# Shaping a minibinder against an ABM domain-containing protein

Our target is an ABM domain-containing protein, or possibly just one domain of it. The site combines a helical surface, including R-, A- and H-bearing stretches, with a strand and nearby loops.

The target sequence: MAETLEITTLRPAAGRTAKDFVEANADINAYLQRQPGFLWRRIVGTNDGRIIDIVAYDSLPHARAGAAGITGEMADSPVHATIDHDSVDWQITTALQYRM

Our starting point, a 74-residue minibinder that meets the site with two helices: NEEEEEQEEENLFYYMQITIVKMRRMLRKMIKSIEASGGGEGSEYVIELLEKILKILDTISKKLEREWLSEPEQ

Predicted complex (target, then binder):
């Protein structure tokens, strides 16, 4: 089964930085380690100041469950206050090519 | 098209859930503010109403999550 990638593109909230977002993710990192099918995560910054947060799962159902818990179990996470939510582009995707 | 419609539904789920997160945070701040001021006449009633609203929001959030995960309700 192809990896399922949750890809979130966002900007930090007004008055916040990409560093603030990364630091606020400590509890989210722990949450993700507990999720069935979690594989890896990469948080990267772009030249124009956006953040791209990529979370990989082994299946679509696991990806949907993991994403749902971000606003469920982790509803009180400090991460939410660091995000400009009007800037968020959120997608769950499937890999079309596998290369080793 | 189907792909665009699916993405719009995913965005709606995120928007509704994050709105609930923001509302719950605001309501908790209101409760703490009332408690910190020592309360006044009717403050216990107002706090109880705010807590009921928090429960309703939690119920809505859980129903949205179940629908998102496509689990049937029993």
């Amino acid at each position: 089964m192809a990896e399922t990638l949750e890809i979130t593109t966002l900007r930090p909230a007004a008055g916040r930085t990409a560093k603030d977002f990364v630091e606020a993710n400590a509890d989210i990192n722990a949450y993700l380690q507990r999720q069935p099918g979690f594989l890896w995560r990469r948080i990267v910054g772009t030249n124009d100041g956006r953040i791209i947060d990529i979370v990989a799962y082994d299946s679509l159902p696991h990806a949907r469950a993991g994403a749902a818990g971000i606003t469920g179990e982790m509803a009180d996470s400090p991460v939410h206050a660091t995000i400009d939510h009007d800037s968020v582009d959120w997608q769950i995707t499937t890999a079309l090519q596998y290369r080793m | 098209n189907e792909e665009e419609e699916e993405q719009e539904e995913e965005n709606l789920f995120y928007y509704m859930q994050i709105t609930i997160v923001k509302m719950r945070r605001m309501l908790r701040k209101m409760i703490k503010s009332i408690e910190a001021s020592g309360g006044g006449e009717g403050s216990e009633y107002v706090i109880e109403l705010l807590e009921k609203i928090l429960k309703i929001l939690d119920t809505i959030s859980k129903k949205l999550e179940r629908e998102w995960l496509s689990e049937p309700e029993q």

Every structure and every shift in binding here is computed, and none is measured. Changes are always in the binder, and each variant is compared with the working design, the best one so far.

## 1. R25Q and W68D

R25, on the first helix, grazes the target's A81. W68, on the second, lies against the target's R64, W90 and I92 and hydrogen-bonds to R64. This variant is a poorer predicted binder, with no reliable pose. Trading a broad ring for a small charge plausibly costs packing, though R25Q may contribute.

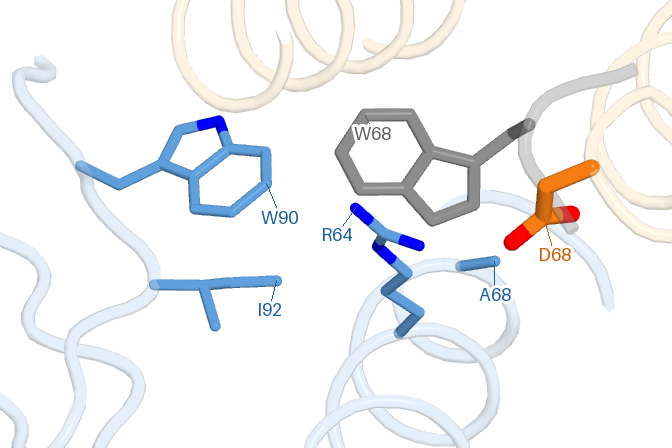
W68D near the target's R64, W90 and I92, with the old side chain gray, the new one orange and target residues blue. Only one of the repeated predictions is pictured each time, with dashes for its possible hydrogen bonds; the text goes by what most predictions agree on, which may be fewer bonds.

## 2. Q17E and I18G

On the first helix, Q17 touches the target's T71, and I18 its H80 and H85. The result is a poorer predicted binder that the model cannot place firmly. Glycine removes a side chain and tends to loosen helices, while glutamate adds charge, so either could be responsible.

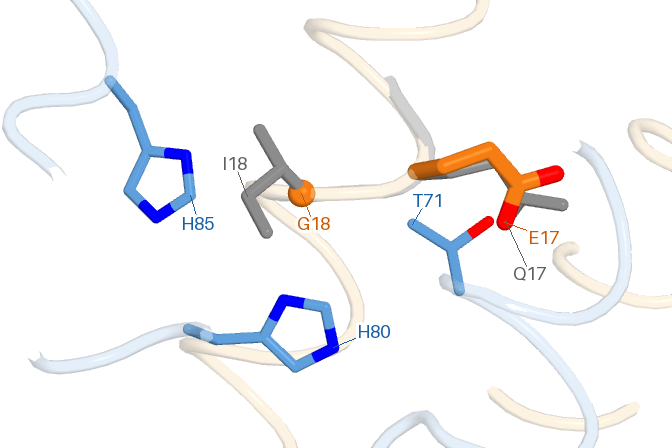
Q17E and I18G, laid onto the earlier design's pose, with the target's T71, H80 and H85.

## 3. Q7W

Early in the first helix, Q7 hydrogen-bonds to the backbone of the target's W90 and rests on Q91. Predicted binding stays about level, and we keep glutamine. Tryptophan still meets Q91 but loses the hydrogen bond; perhaps its larger surface compensates.

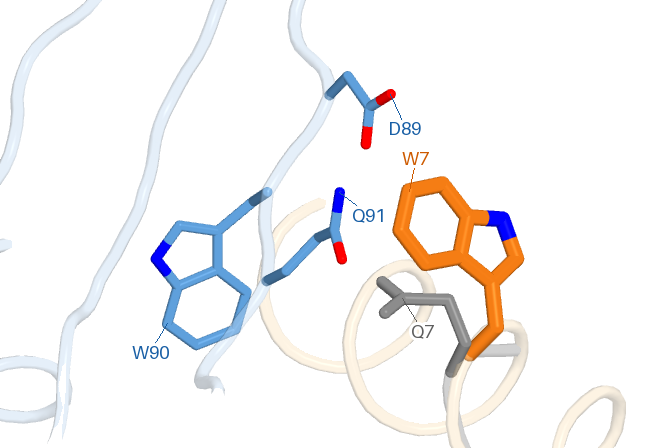
Q7W beside the target's D89, W90 and Q91.

## 4. E10D and L69I

E10, on the first helix, leans on the target's W90, while L69, on the second, covers its R64, A65 and A68. We get a poorer predicted binder, with an uncertain pose. Isoleucine branches nearer the backbone than leucine and may fit this flat patch less well, but the changes are not separated here.

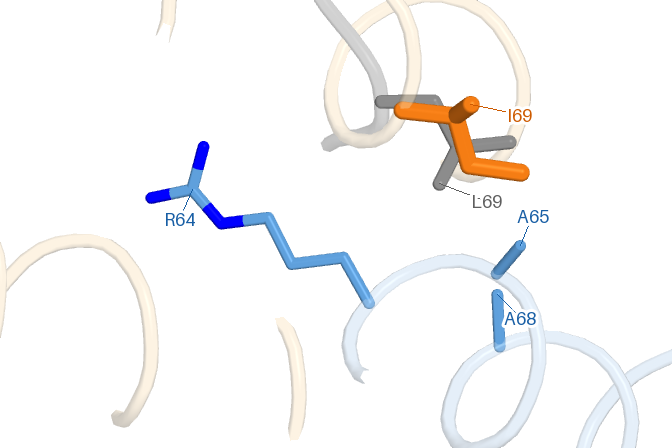
L69I with the target's R64, A65 and A68.

## 5. F13L and L69F

The binder's F13 and L69 reach the target's A68 from different helices, and L69 also meets R64 and A65. Swapping their side chains gives a poorer predicted binder and no trustworthy placement. Both remain hydrophobic, which suggests that shape matters.

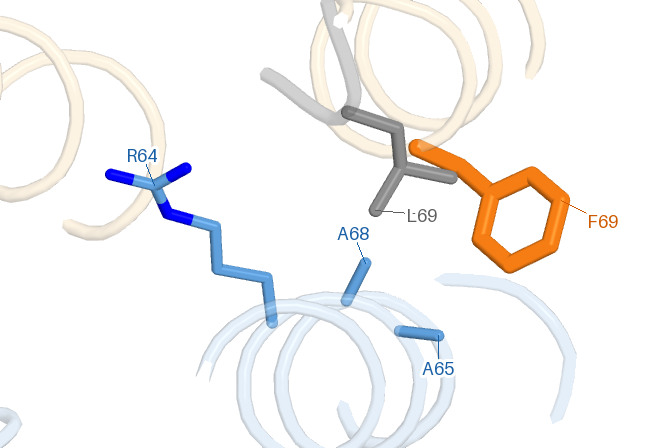
L69F with the target's R64, A65 and A68.

## 6. E65I and E73T

E65, on the second helix, sits against the target's A68; E73, in the tail, has no lasting contact. This is a better predicted binder, and it becomes the working design. I65 keeps the A68 contact, T73 settles on the target's L60 and R64, and the binder's Q17 gains a hydrogen bond to T71. Isoleucine probably suits alanine's methyl group better than an acid does, although the credit belongs to the pair.

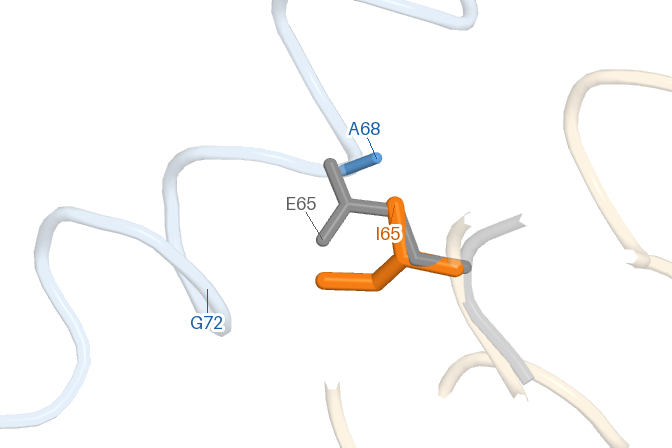
E65I near the target's A68 and G72.

## 7. K22Q and R24Q

Along the first helix, K22 touches the target's H85, and R24 lies on its A75 and forms a salt bridge with D76. The variant is a much poorer predicted binder, without a dependable pose. Both positive charges are gone, and losing the partner for D76 is one likely cost.

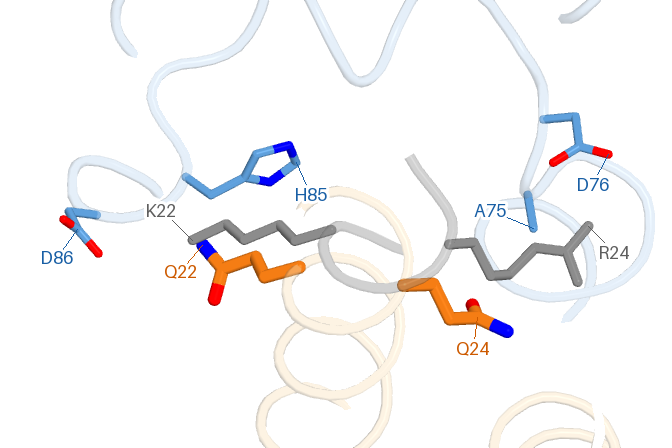
K22Q and R24Q with the target's A75, D76, H85 and D86.

## 8. Q17M

Q17 now both packs against and hydrogen-bonds to the target's T71. Methionine makes neither a better nor a poorer predicted binder to speak of, so Q17 stays. M17 retains the packing alone, suggesting that a similarly long side chain can do without the bond.

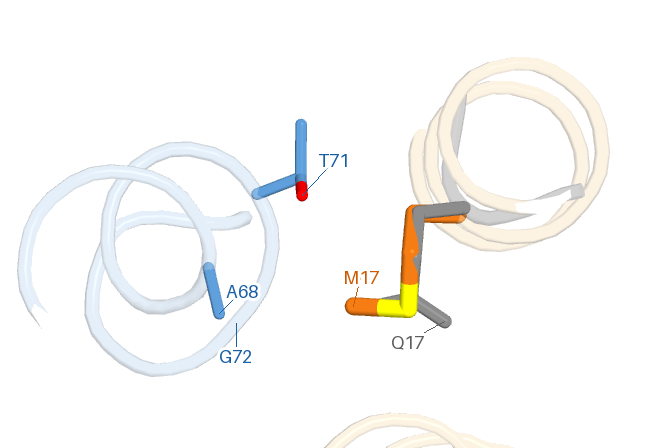
Q17M near the target's A68, T71 and G72.

## 9. R25M and R28H

Farther along the first helix, R25 rests on the target's A81, and R28 forms a salt bridge with its D76. Together the changes yield a better predicted binder, and we carry both forward. M25 stays on A81, and H28 hydrogen-bonds to D76. Methionine may suit the nonpolar alanine, and with R24 nearby, another arginine may be unnecessary.

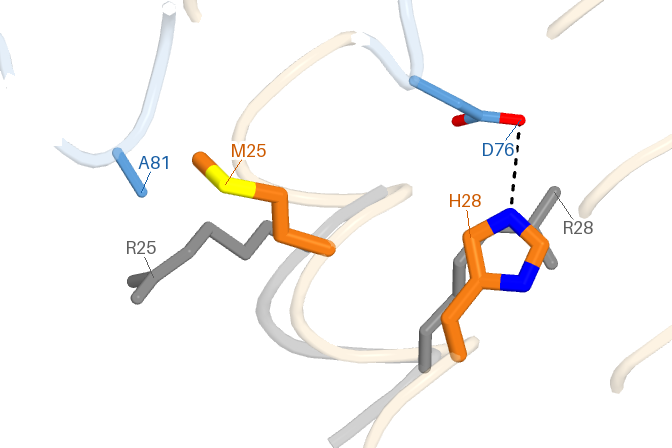
R25M and R28H with the target's A81 and D76.

## 10. R24N and W68Y

The binder's R24 pairs with the target's D76, while W68 spans its R64, A68, W90 and I92. Here we have a much poorer predicted binder. N24 makes no steady contact, and Y68 keeps R64 and A68 but loses W90 and I92. The binder's Y14 and H28 also lose hydrogen bonds. Shortened reach at both ends of the site is a plausible cause.

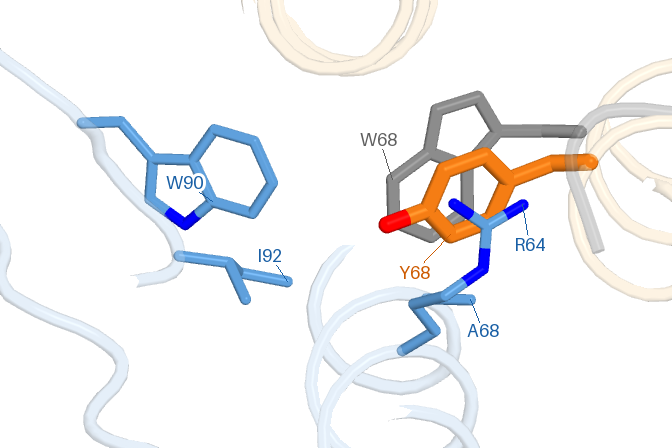
W68Y with the target's R64, A68, W90 and I92.

## 11. I18A and L69Q

The binder's I18 contacts the target's H85, and L69 contacts its R64 and A65. A much poorer predicted binder results, and its position is unresolved. Shrinking one side chain and making the other polar probably weakens hydrophobic packing on both helices.

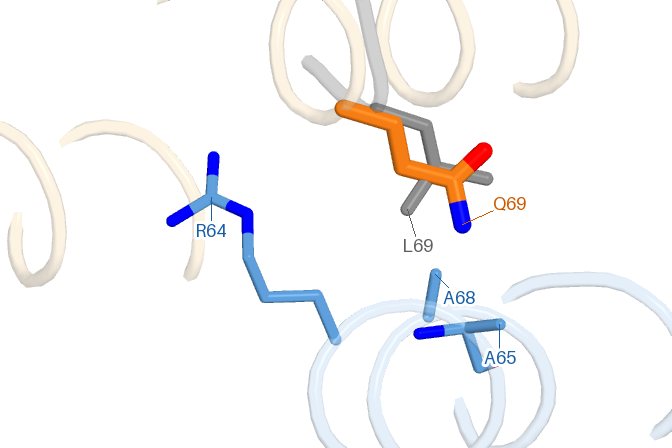
L69Q with the target's R64, A65 and A68.

## 12. Y14R and R24H

Y14, on the first helix, hydrogen-bonds to the target's H85 and lies against V88 and W90; R24 holds the salt bridge to D76. This, too, is a much poorer predicted binder, with no convincing pose. Arginine lacks tyrosine's ring, and histidine is short and mostly neutral, so both contacts may suffer.

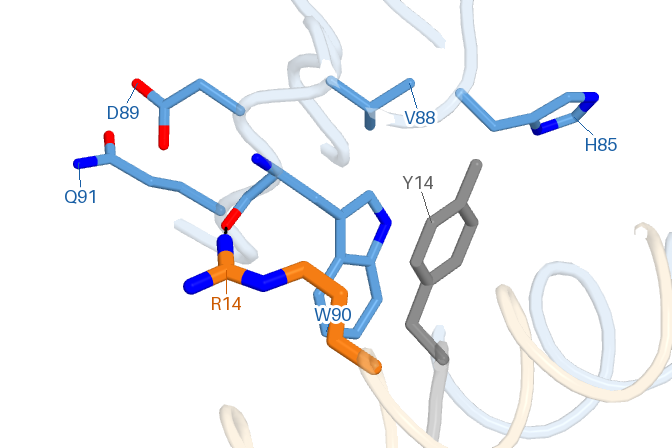
Y14R with the target's H85, V88, W90 and neighbors.

## 13. E10D

In the working design, E10 forms a salt bridge with the target's R64. Aspartate makes a better predicted binder, and we adopt it. The bridge persists, so the contacts don't explain the gain, though a shorter side chain may have less freedom to lose. This casts suspicion on L69I in variant 4, bearing in mind that the background has since changed.

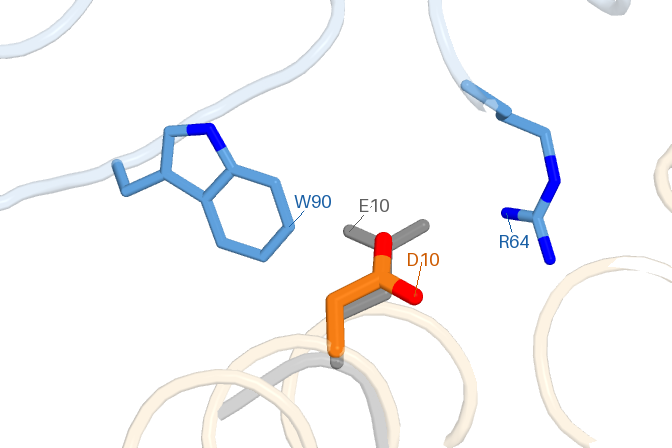
E10D beside the target's R64 and W90.

## 14. H28N

The binder's H28 now only brushes the target's D76. With asparagine, the design is a poorer predicted binder. N28 is just as marginal; elsewhere, the binder's E71 gains a salt bridge to R64, and Y14 loses its hydrogen bond to H85. The local contacts offer no clear explanation.

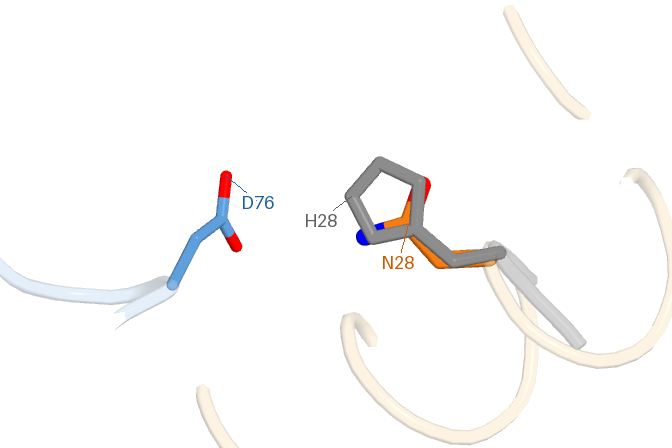
H28N near the target's D76.

## 15. Y14T and Q17A

The binder's Y14 engages the target's H85, V88 and W90, and Q17 bonds to its T71. The smaller pair gives a poorer predicted binder. T14 scarcely reaches W90, while A17 still touches T71 without the hydrogen bond. Since Q17M was tolerated, tyrosine looks like the likelier loss, but alanine's small size could matter too.

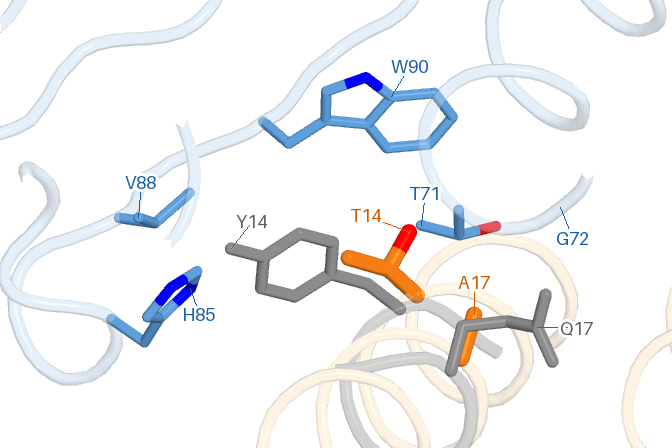
Y14T and Q17A with the target's T71, H85, V88 and W90.

## 16. W68D

W68 covers the target's R64, A68 and W90, and its backbone hydrogen-bonds to R64. Aspartate alone makes a much poorer predicted binder, which the model cannot seat reliably. This isolates position 68: an acid near R64 apparently cannot replace the ring's packing.

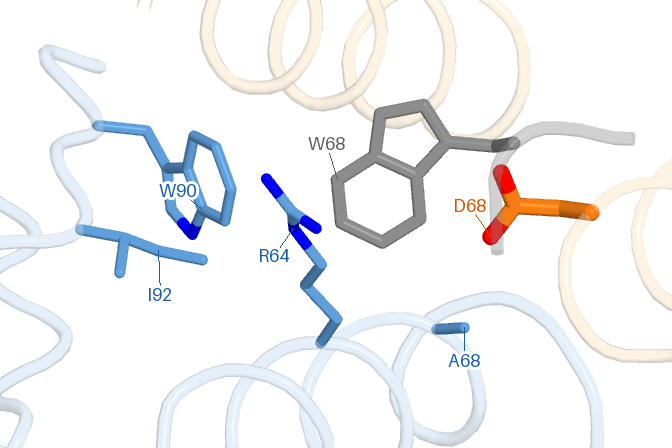
W68D with the target's R64, A68, W90 and I92.

## What this target wants

The best design carries E10D, R25M, R28H, E65I and E73T. It is a much better predicted binder than the start, with a confidently modelled interface.

Its sequence: NEEEEEQEEDNLFYYMQITIVKMRMMLHKMIKSIEASGGGEGSEYVIELLEKILKILDTISKKLIREWLSEPTQ

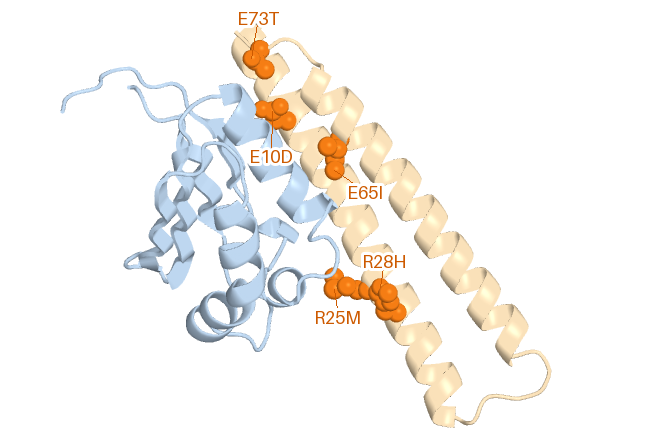
The final complex, with the target pale blue, the binder pale orange and side chains that differ from the start as orange spheres.

The predictions favor a large aromatic anchor, tryptophan, at binder position 68, across the target's R64, A68 and W90. They also favor Y14 against H85, V88 and W90, with I18 on H85 and L69 on R64 and A65, although those three were only changed in pairs.

Charge is favored where it has a partner: D10 opposite the target's R64, and R24 opposite its D76, again on paired evidence for R24. Facing the target's alanines, the predictions prefer nonpolar I65 and M25, which arrived with T73 and H28 respectively. Histidine beats asparagine at 28, while positions 7 and 17 each tolerate a hydrophobic replacement.

What the predictions discourage is shrinking the side chains at 14, 18 or 68, reshaping L69, or giving up the long positive reach of R24.